Scientist: The target is a bacterial methyltransferase, with this sequence: MTKAEIILWSKLKGKQLNGLKFRRQYGINNYVVDFYCPELRLAIEVDGDVHSYNSRINYDKQRQRDIEALGIKVLRYTNNDVIKNLEGVLNDIITTTSHSPPSQGGDKRKGK

The starting design is a 77-residue minibinder: QDFDAMSPDEVVRFFRRLQRAYGVAALAKDPRYKAVMRAVRAYSLIDDEEIKENPAKFERIKRRLQRSLAELAAALQ

Folding the sequences together gives this model.
């Protein structure tokens, strides 16, 4: 795992965040997400500091649409968000868990 | 690339780089892609307590990840 992924996982593992089970490197259809909470259908992505290309931007947009079409909410953070503002990231995740309706699996898009 | 020296997280990261470089639609045409995805699923389901209690199972999962990715990567050359 990257440094940012290690830091975030240290706070998600073992049901530390609101008693929720998170898994890492979780397969969703043909994609792999950094962290996933099955109970909330919530994927969390921590972007690396790798090069950005036009093809990567299109890939990431399509990937996110494909995952969200399954009724999975996607939260995305940069490495700097996690390294420099971990409490803000955790608070944002907590806020999202408070608003997620666990039983519906609806069309609700992340609008934040 | 020496897949036998890679941790499971490093294997999965390399696989995700291949997905970005080639696109999932193109990669999924190779039957080895499903083998990698099955290995990733097995890795994602084992937690820290199970690793501690059954290190042999974790080693099998790690080797399965390493080998499945190596076979896919070799096929792409």

All structures and binding outcomes here are computational estimates, and none has been measured.

The first trial is Arg16Met, in the binder's first helix. What happens?

Colleague: The design is predicted to bind worse. Arg16 forms salt bridges with the target's Asp34 and Glu45 and a hydrogen bond to the backbone of its Val32. Methionine still rests against Val32 but makes none of those polar contacts, so hydrophobic contact alone seems insufficient here.

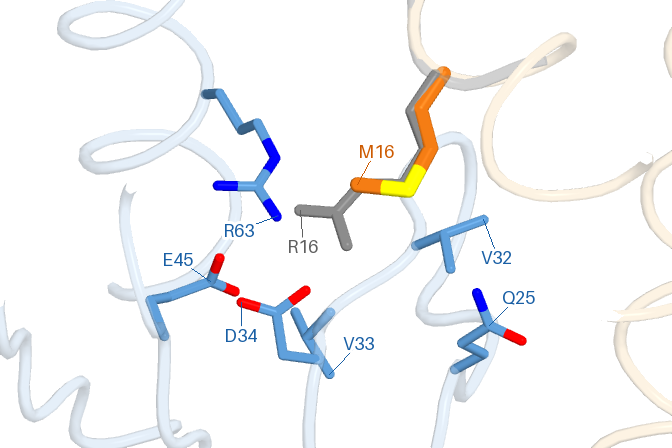
Arg16Met near target Val32, Asp34 and Glu45, with the old side chain gray, the new one orange and target residues blue. Dashes in these pictures mark polar contacts in a single prediction; the description keeps to bonds found in a majority of the models.

Scientist: What about Met37Arg, in the third helix?

Colleague: It is a poorer predicted binder than the start. Methionine lies against the target's Asn30 and Val32. Arginine hydrogen-bonds to target Asn30 and the Asn29 backbone but leaves Val32, while binder Arg13 loses touch with target Met1. The new hydrogen bonds apparently do not repay the lost packing.

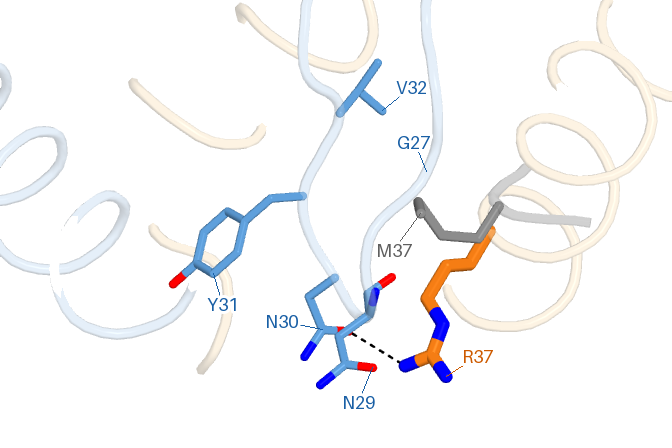
Met37Arg beside target Asn29, Asn30 and Val32.

Scientist: How does Arg16Lys fare?

Colleague: It is predicted to strengthen binding and becomes the running best. Lysine keeps the contact with target Val32 and the Asp34 salt bridge, gives up the Glu45 bridge and the backbone bond, and hydrogen-bonds to target Gln25. It also avoids arginine's close approach to target Arg63, so it may supply a useful positive charge with less repulsion. Elsewhere, binder Asp48 gains a salt bridge to target Arg24.

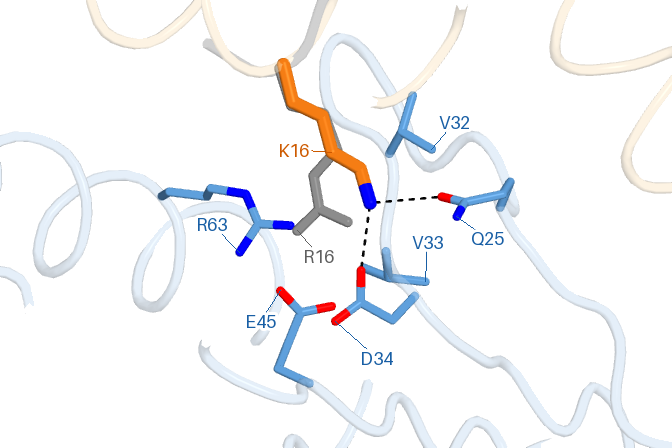
Arg16Lys among target Gln25, Val32, Asp34, Glu45 and Arg63.

Scientist: With Lys16 carried forward, what does Arg17Lys do next door?

Colleague: Predicted binding is about the same, so the edit is not kept. Neither side chain makes a lasting contact with the target, and the charge is conserved. A hydrogen bond from binder Tyr43 to target Arg24 disappears at no evident cost.

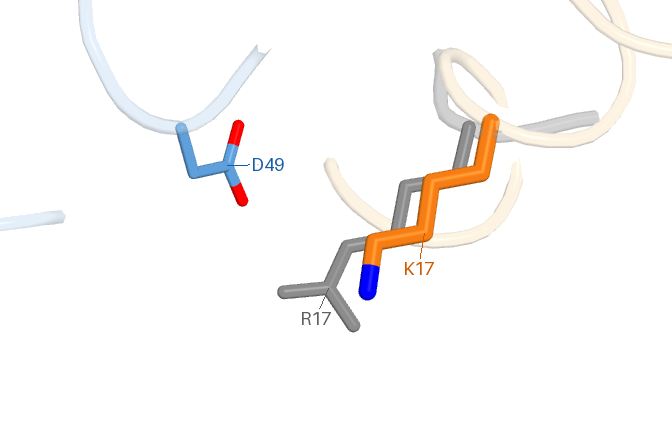
Arg17Lys shown with target Asp49.

Scientist: And Asp48Asn, in the fourth helix?

Colleague: The predicted effect is negative. Asparagine is similar in size but neutral, so the salt bridge to target Arg24 goes, leaving only glancing contact with target Trp9 and Lys13. Binder Met37 gains contact with target Gly27, but the lost charge probably matters more beside this basic patch.

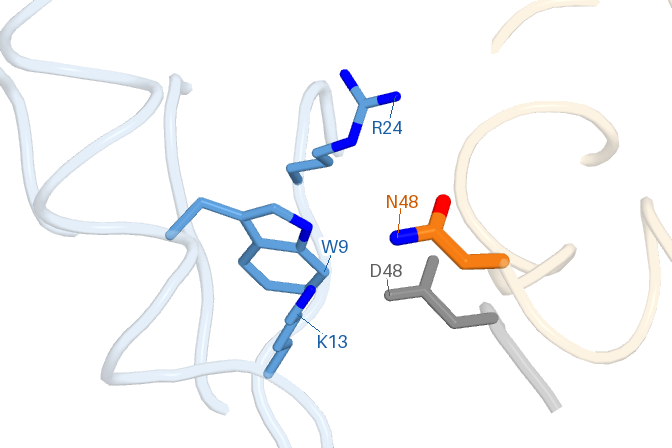
Asp48Asn near target Trp9, Lys13 and Arg24.

Scientist: Suppose Val40Leu, in the third helix, comes together with Asp48Gly.

Colleague: That design is predicted to bind far worse than the running best. Leucine touches target Val32 just as valine does, but glycine has no side chain to pair with target Arg24. Binder Tyr43 also leaves target Gln25, and binder Asp47 loses its salt bridge to target Lys21. Glycine may loosen the helix and leucine may crowd its neighbours, but their effects cannot be separated.

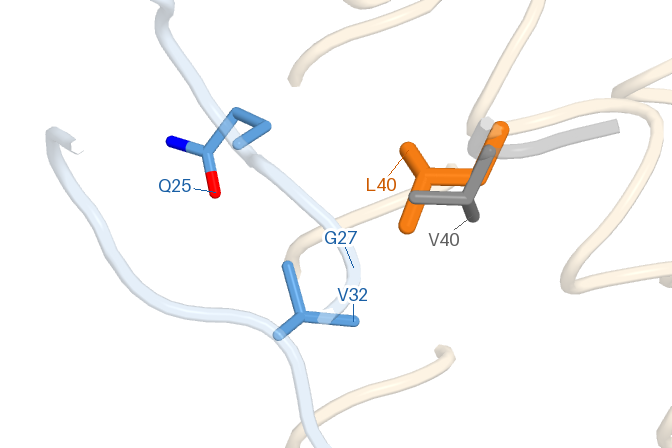
Val40Leu beside target Gln25, Gly27 and Val32.

Scientist: What comes of Met37Gly with Ile51Pro?

Colleague: This is a much poorer predicted binder. Glycine gives up methionine's packing against target Asn30 and Val32. In the fourth helix, proline loses isoleucine's faint contact with target Arg24, and nearby binder Asp48 trades its Arg24 salt bridge for contact with target Trp9. Both new residues tend to destabilize helices, so either could contribute.

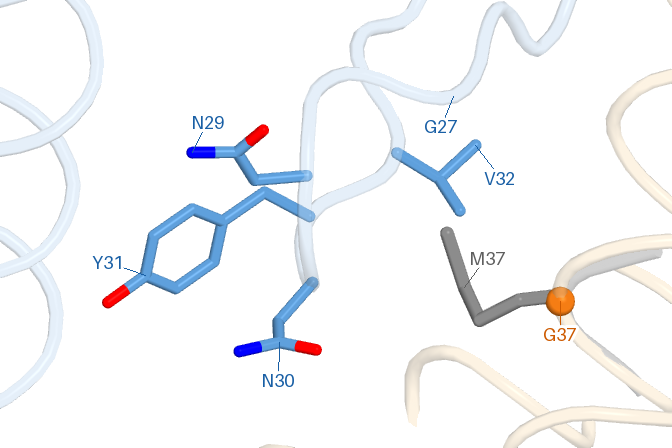
Met37Gly with target Asn30 and Val32.

Scientist: The next trial pairs Arg41Leu and Tyr43Pro in the third helix. What is the result?

Colleague: Together they are predicted to weaken binding greatly. Leucine touches target Gly27 but cannot make arginine's hydrogen bond to its backbone. Proline loses tyrosine's hydrogen bond to target Arg24 and its packing against Arg24 and Gln25. The losses spread: binder Met37 leaves target Val32, and binder Leu45 loses its backbone hydrogen bond and packing with target Arg23. That would fit a helix distorted by proline, though neither edit is tested alone.

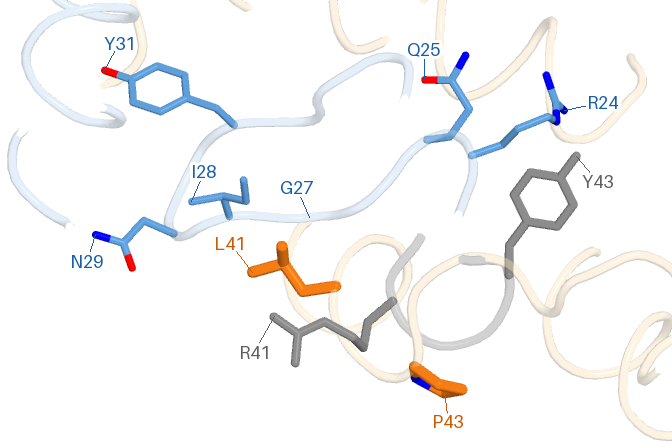
Arg41Leu and Tyr43Pro near target Arg24, Gln25 and Gly27.

Scientist: How about Met37Phe?

Colleague: It is predicted to bind worse. The ring keeps methionine's contacts with target Asn30 and Val32 and adds Gly27 and Asn29, while binder Tyr43 loses its hydrogen bond to target Arg24. That bond also vanishes harmlessly with Arg17Lys, so the contacts do not readily explain this result. Perhaps flexible methionine simply fits better.

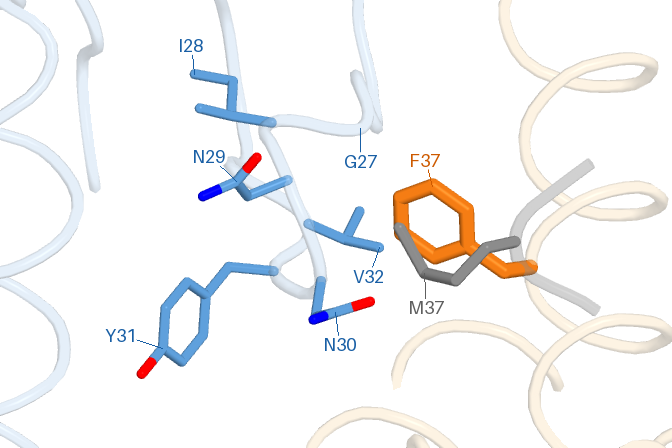
Met37Phe among target Gly27, Asn29, Asn30 and Val32.

Scientist: What if the first helix takes Val12Tyr along with the reversion Lys16Arg?

Colleague: The predicted effect is roughly neutral, and the running best stays. Tyrosine keeps valine's contacts with target Gln25 and Val32, adding hydrogen bonds to Asp34 and the backbone of Val33 and Asp34. Arginine regains the target Glu45 salt bridge, but loses the Gln25 hydrogen bond and again approaches Arg63. Binder Asp9 gains a hydrogen bond to target Gln25, while binder Gln19 and Arg41 lose theirs to the target backbone. Gains and losses may cancel.

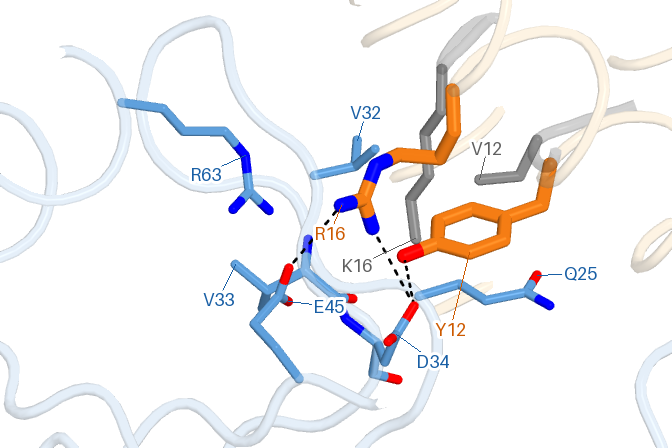
Val12Tyr and Lys16Arg with target Gln25, Val32, Val33, Asp34, Glu45 and Arg63.

Scientist: What does Asp48Tyr do?

Colleague: It is predicted to weaken binding. Tyrosine leans against target Lys13 instead of forming a salt bridge with Arg24. As with asparagine, a neutral residue falls short, which suggests that the negative charge is what counts here.

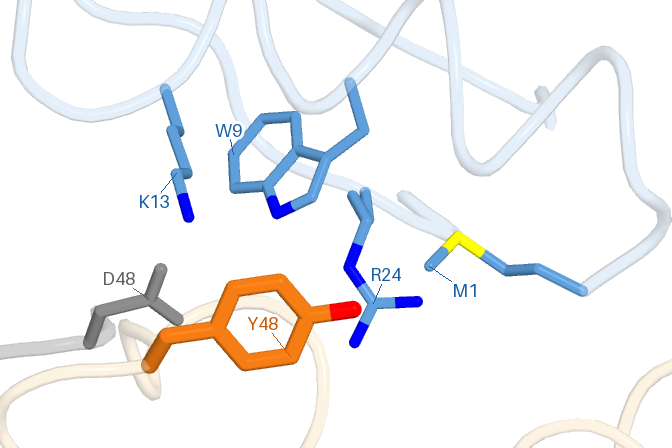
Asp48Tyr near target Trp9, Lys13 and Arg24.

Scientist: And Val12Met?

Colleague: The predicted effect is strongly negative. Methionine touches target Gln25 and Val32, as valine does, but binder Arg41 loses its hydrogen bond to the target's Gly27 backbone. The longer side chain might shift how the binder sits, although the contacts hardly account for so large a drop.

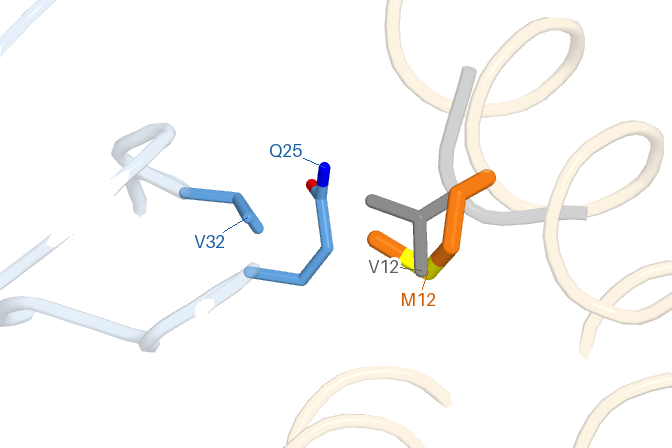
Val12Met beside target Gln25 and Val32.

Scientist: Further along the first helix, how does Arg20Asn turn out?

Colleague: It gives a poorer predicted binder. In the running best, arginine lies against target Tyr59 and forms a salt bridge with Asp60. Asparagine loses both and touches target Arg56 instead. It probably lacks the reach and charge this site rewards.

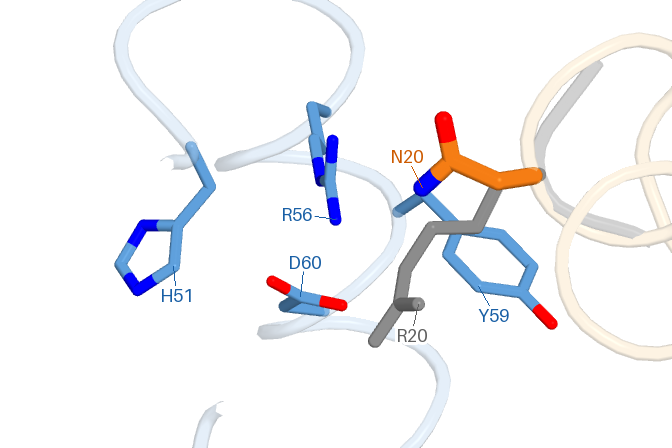
Arg20Asn with target Arg56, Tyr59 and Asp60.

Scientist: What happens with Val12Thr?

Colleague: The design is predicted to bind worse. Threonine resembles valine in shape, with a hydroxyl replacing a methyl group. It keeps the contact with target Gln25 but loses Val32, plausibly because a hydroxyl is a poor partner for that hydrophobic side chain.

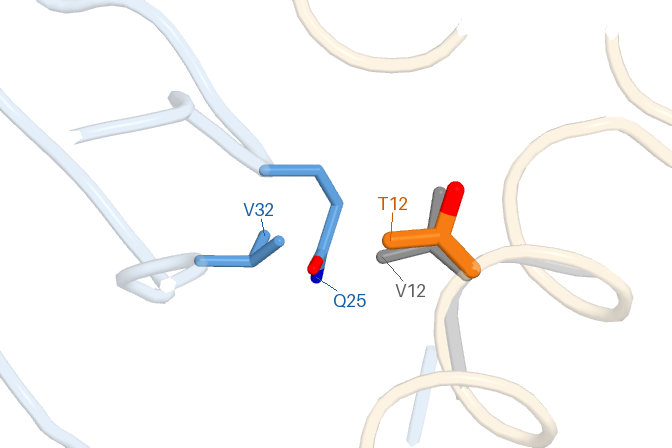
Val12Thr beside target Gln25 and Val32.

Scientist: How do Tyr33Phe, in the third helix, and Ile51Met do together?

Colleague: They make a better predicted binder, and both join Lys16 in the running best. Phenylalanine stays against target Asn30 but, lacking the hydroxyl, loses the hydrogen bond to its backbone. Methionine only grazes target Arg24, as isoleucine does. The contacts do not explain the gain, and neither edit can be credited alone.

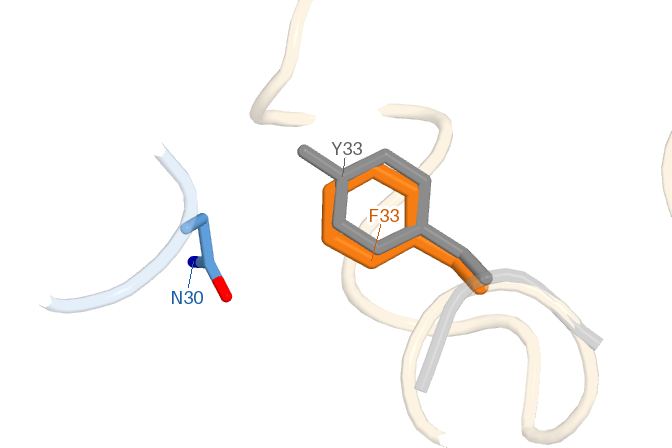
Tyr33Phe next to target Asn30.

Scientist: On that design, what is the effect of Val40Thr?

Colleague: The predicted effect is positive, so Thr40 is carried forward. Threonine keeps valine's contact with target Val32 and also meets Gln25. Binder Arg41 gains contact with target Tyr26, and binder Asp48 adds a salt bridge to target Lys13. In exchange, target Arg24 loses its salt bridge with binder Asp9 and its hydrogen bond with binder Tyr43, and binder Val12 leaves target Val32. A small polar residue may suit this partly polar spot and let the interface settle differently.

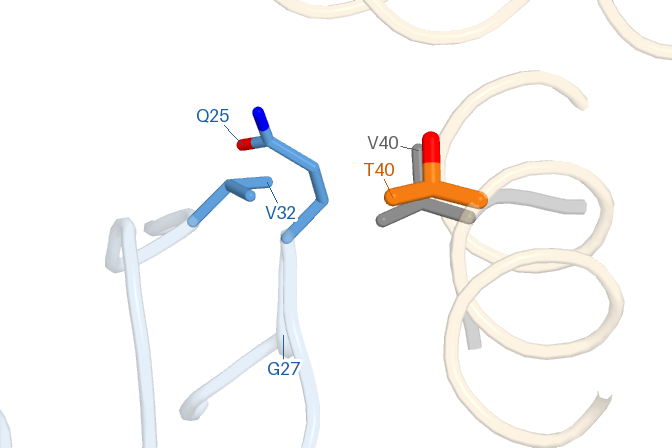
Val40Thr among target Gln25, Gly27 and Val32.

Scientist: What about Met51Gln?

Colleague: Predicted binding is essentially unchanged, so Met51 stays. Both side chains merely brush target Arg24, which may be why the added polarity matters little. Binder Ser44 gains a hydrogen bond to that arginine's backbone without clear benefit.

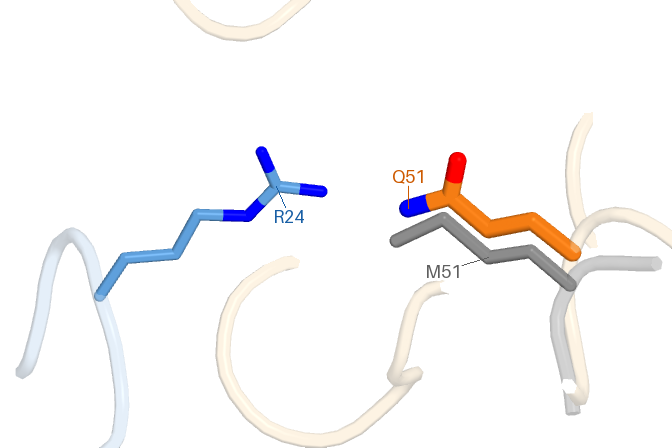
Met51Gln next to target Arg24.

Scientist: And Gln19Leu, in the first helix, with Phe33His?

Colleague: The pair is predicted to weaken binding. Leucine cannot make glutamine's hydrogen bond to the target's Asn30 backbone and only skims Asn30 and Tyr59. Histidine keeps phenylalanine's contact with Asn30, while binder Ala28 and Met37 gain contacts with target Asn30 and Gly27, respectively. The lost hydrogen bond is a plausible cause, but the more polar ring could also contribute.

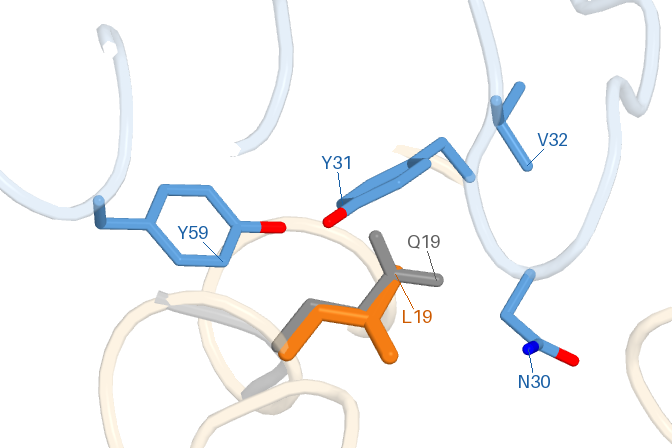
Gln19Leu near target Asn30, Tyr31, Val32 and Tyr59.

Scientist: Which design is best overall?

Colleague: The one carrying Arg16Lys, Tyr33Phe, Val40Thr and Ile51Met, which is predicted to bind far better than the start and has a confidently modelled interface. Its sequence is: QDFDAMSPDEVVRFFKRLQRAYGVAALAKDPRFKAVMRATRAYSLIDDEEMKENPAKFERIKRRLQRSLAELAAALQ

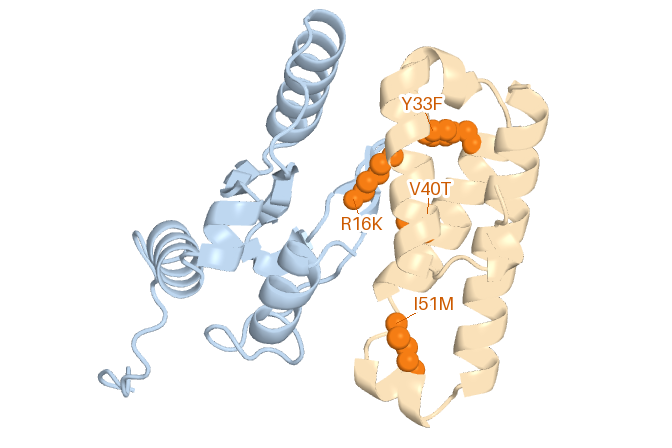
The final complex, with the target pale blue, the binder pale orange and side chains that differ from the start as orange spheres.

Scientist: So what does this target want from a binder?

Colleague: The predictions favor close packing along the target's stretch from Gln25 to Val32, supplied by binder Val12, Phe15, Val24, Phe33, Met37, Thr40 and Tyr43. Among single edits, they prefer compact valine at 12, flexible hydrophobic methionine at 37 and small polar threonine at 40. Binder Gln19, Arg41 and Leu45 add hydrogen bonds to target Asn30, Gly27 and Arg23, respectively.

Around that core, they favor matched charges: lysine at 16 for target Asp34, arginine at 20 for target Asp60, and aspartate at 48 for target Lys13 and Arg24, with binder Asp47 pairing with target Lys21. They argue against neutralizing positions 16, 20 or 48, and against putting glycine or proline in the helices, though those residues appear only in paired edits. Extra contacts alone are a poor guide, since both arginine and phenylalanine make new ones at 37 and are still predicted to bind worse.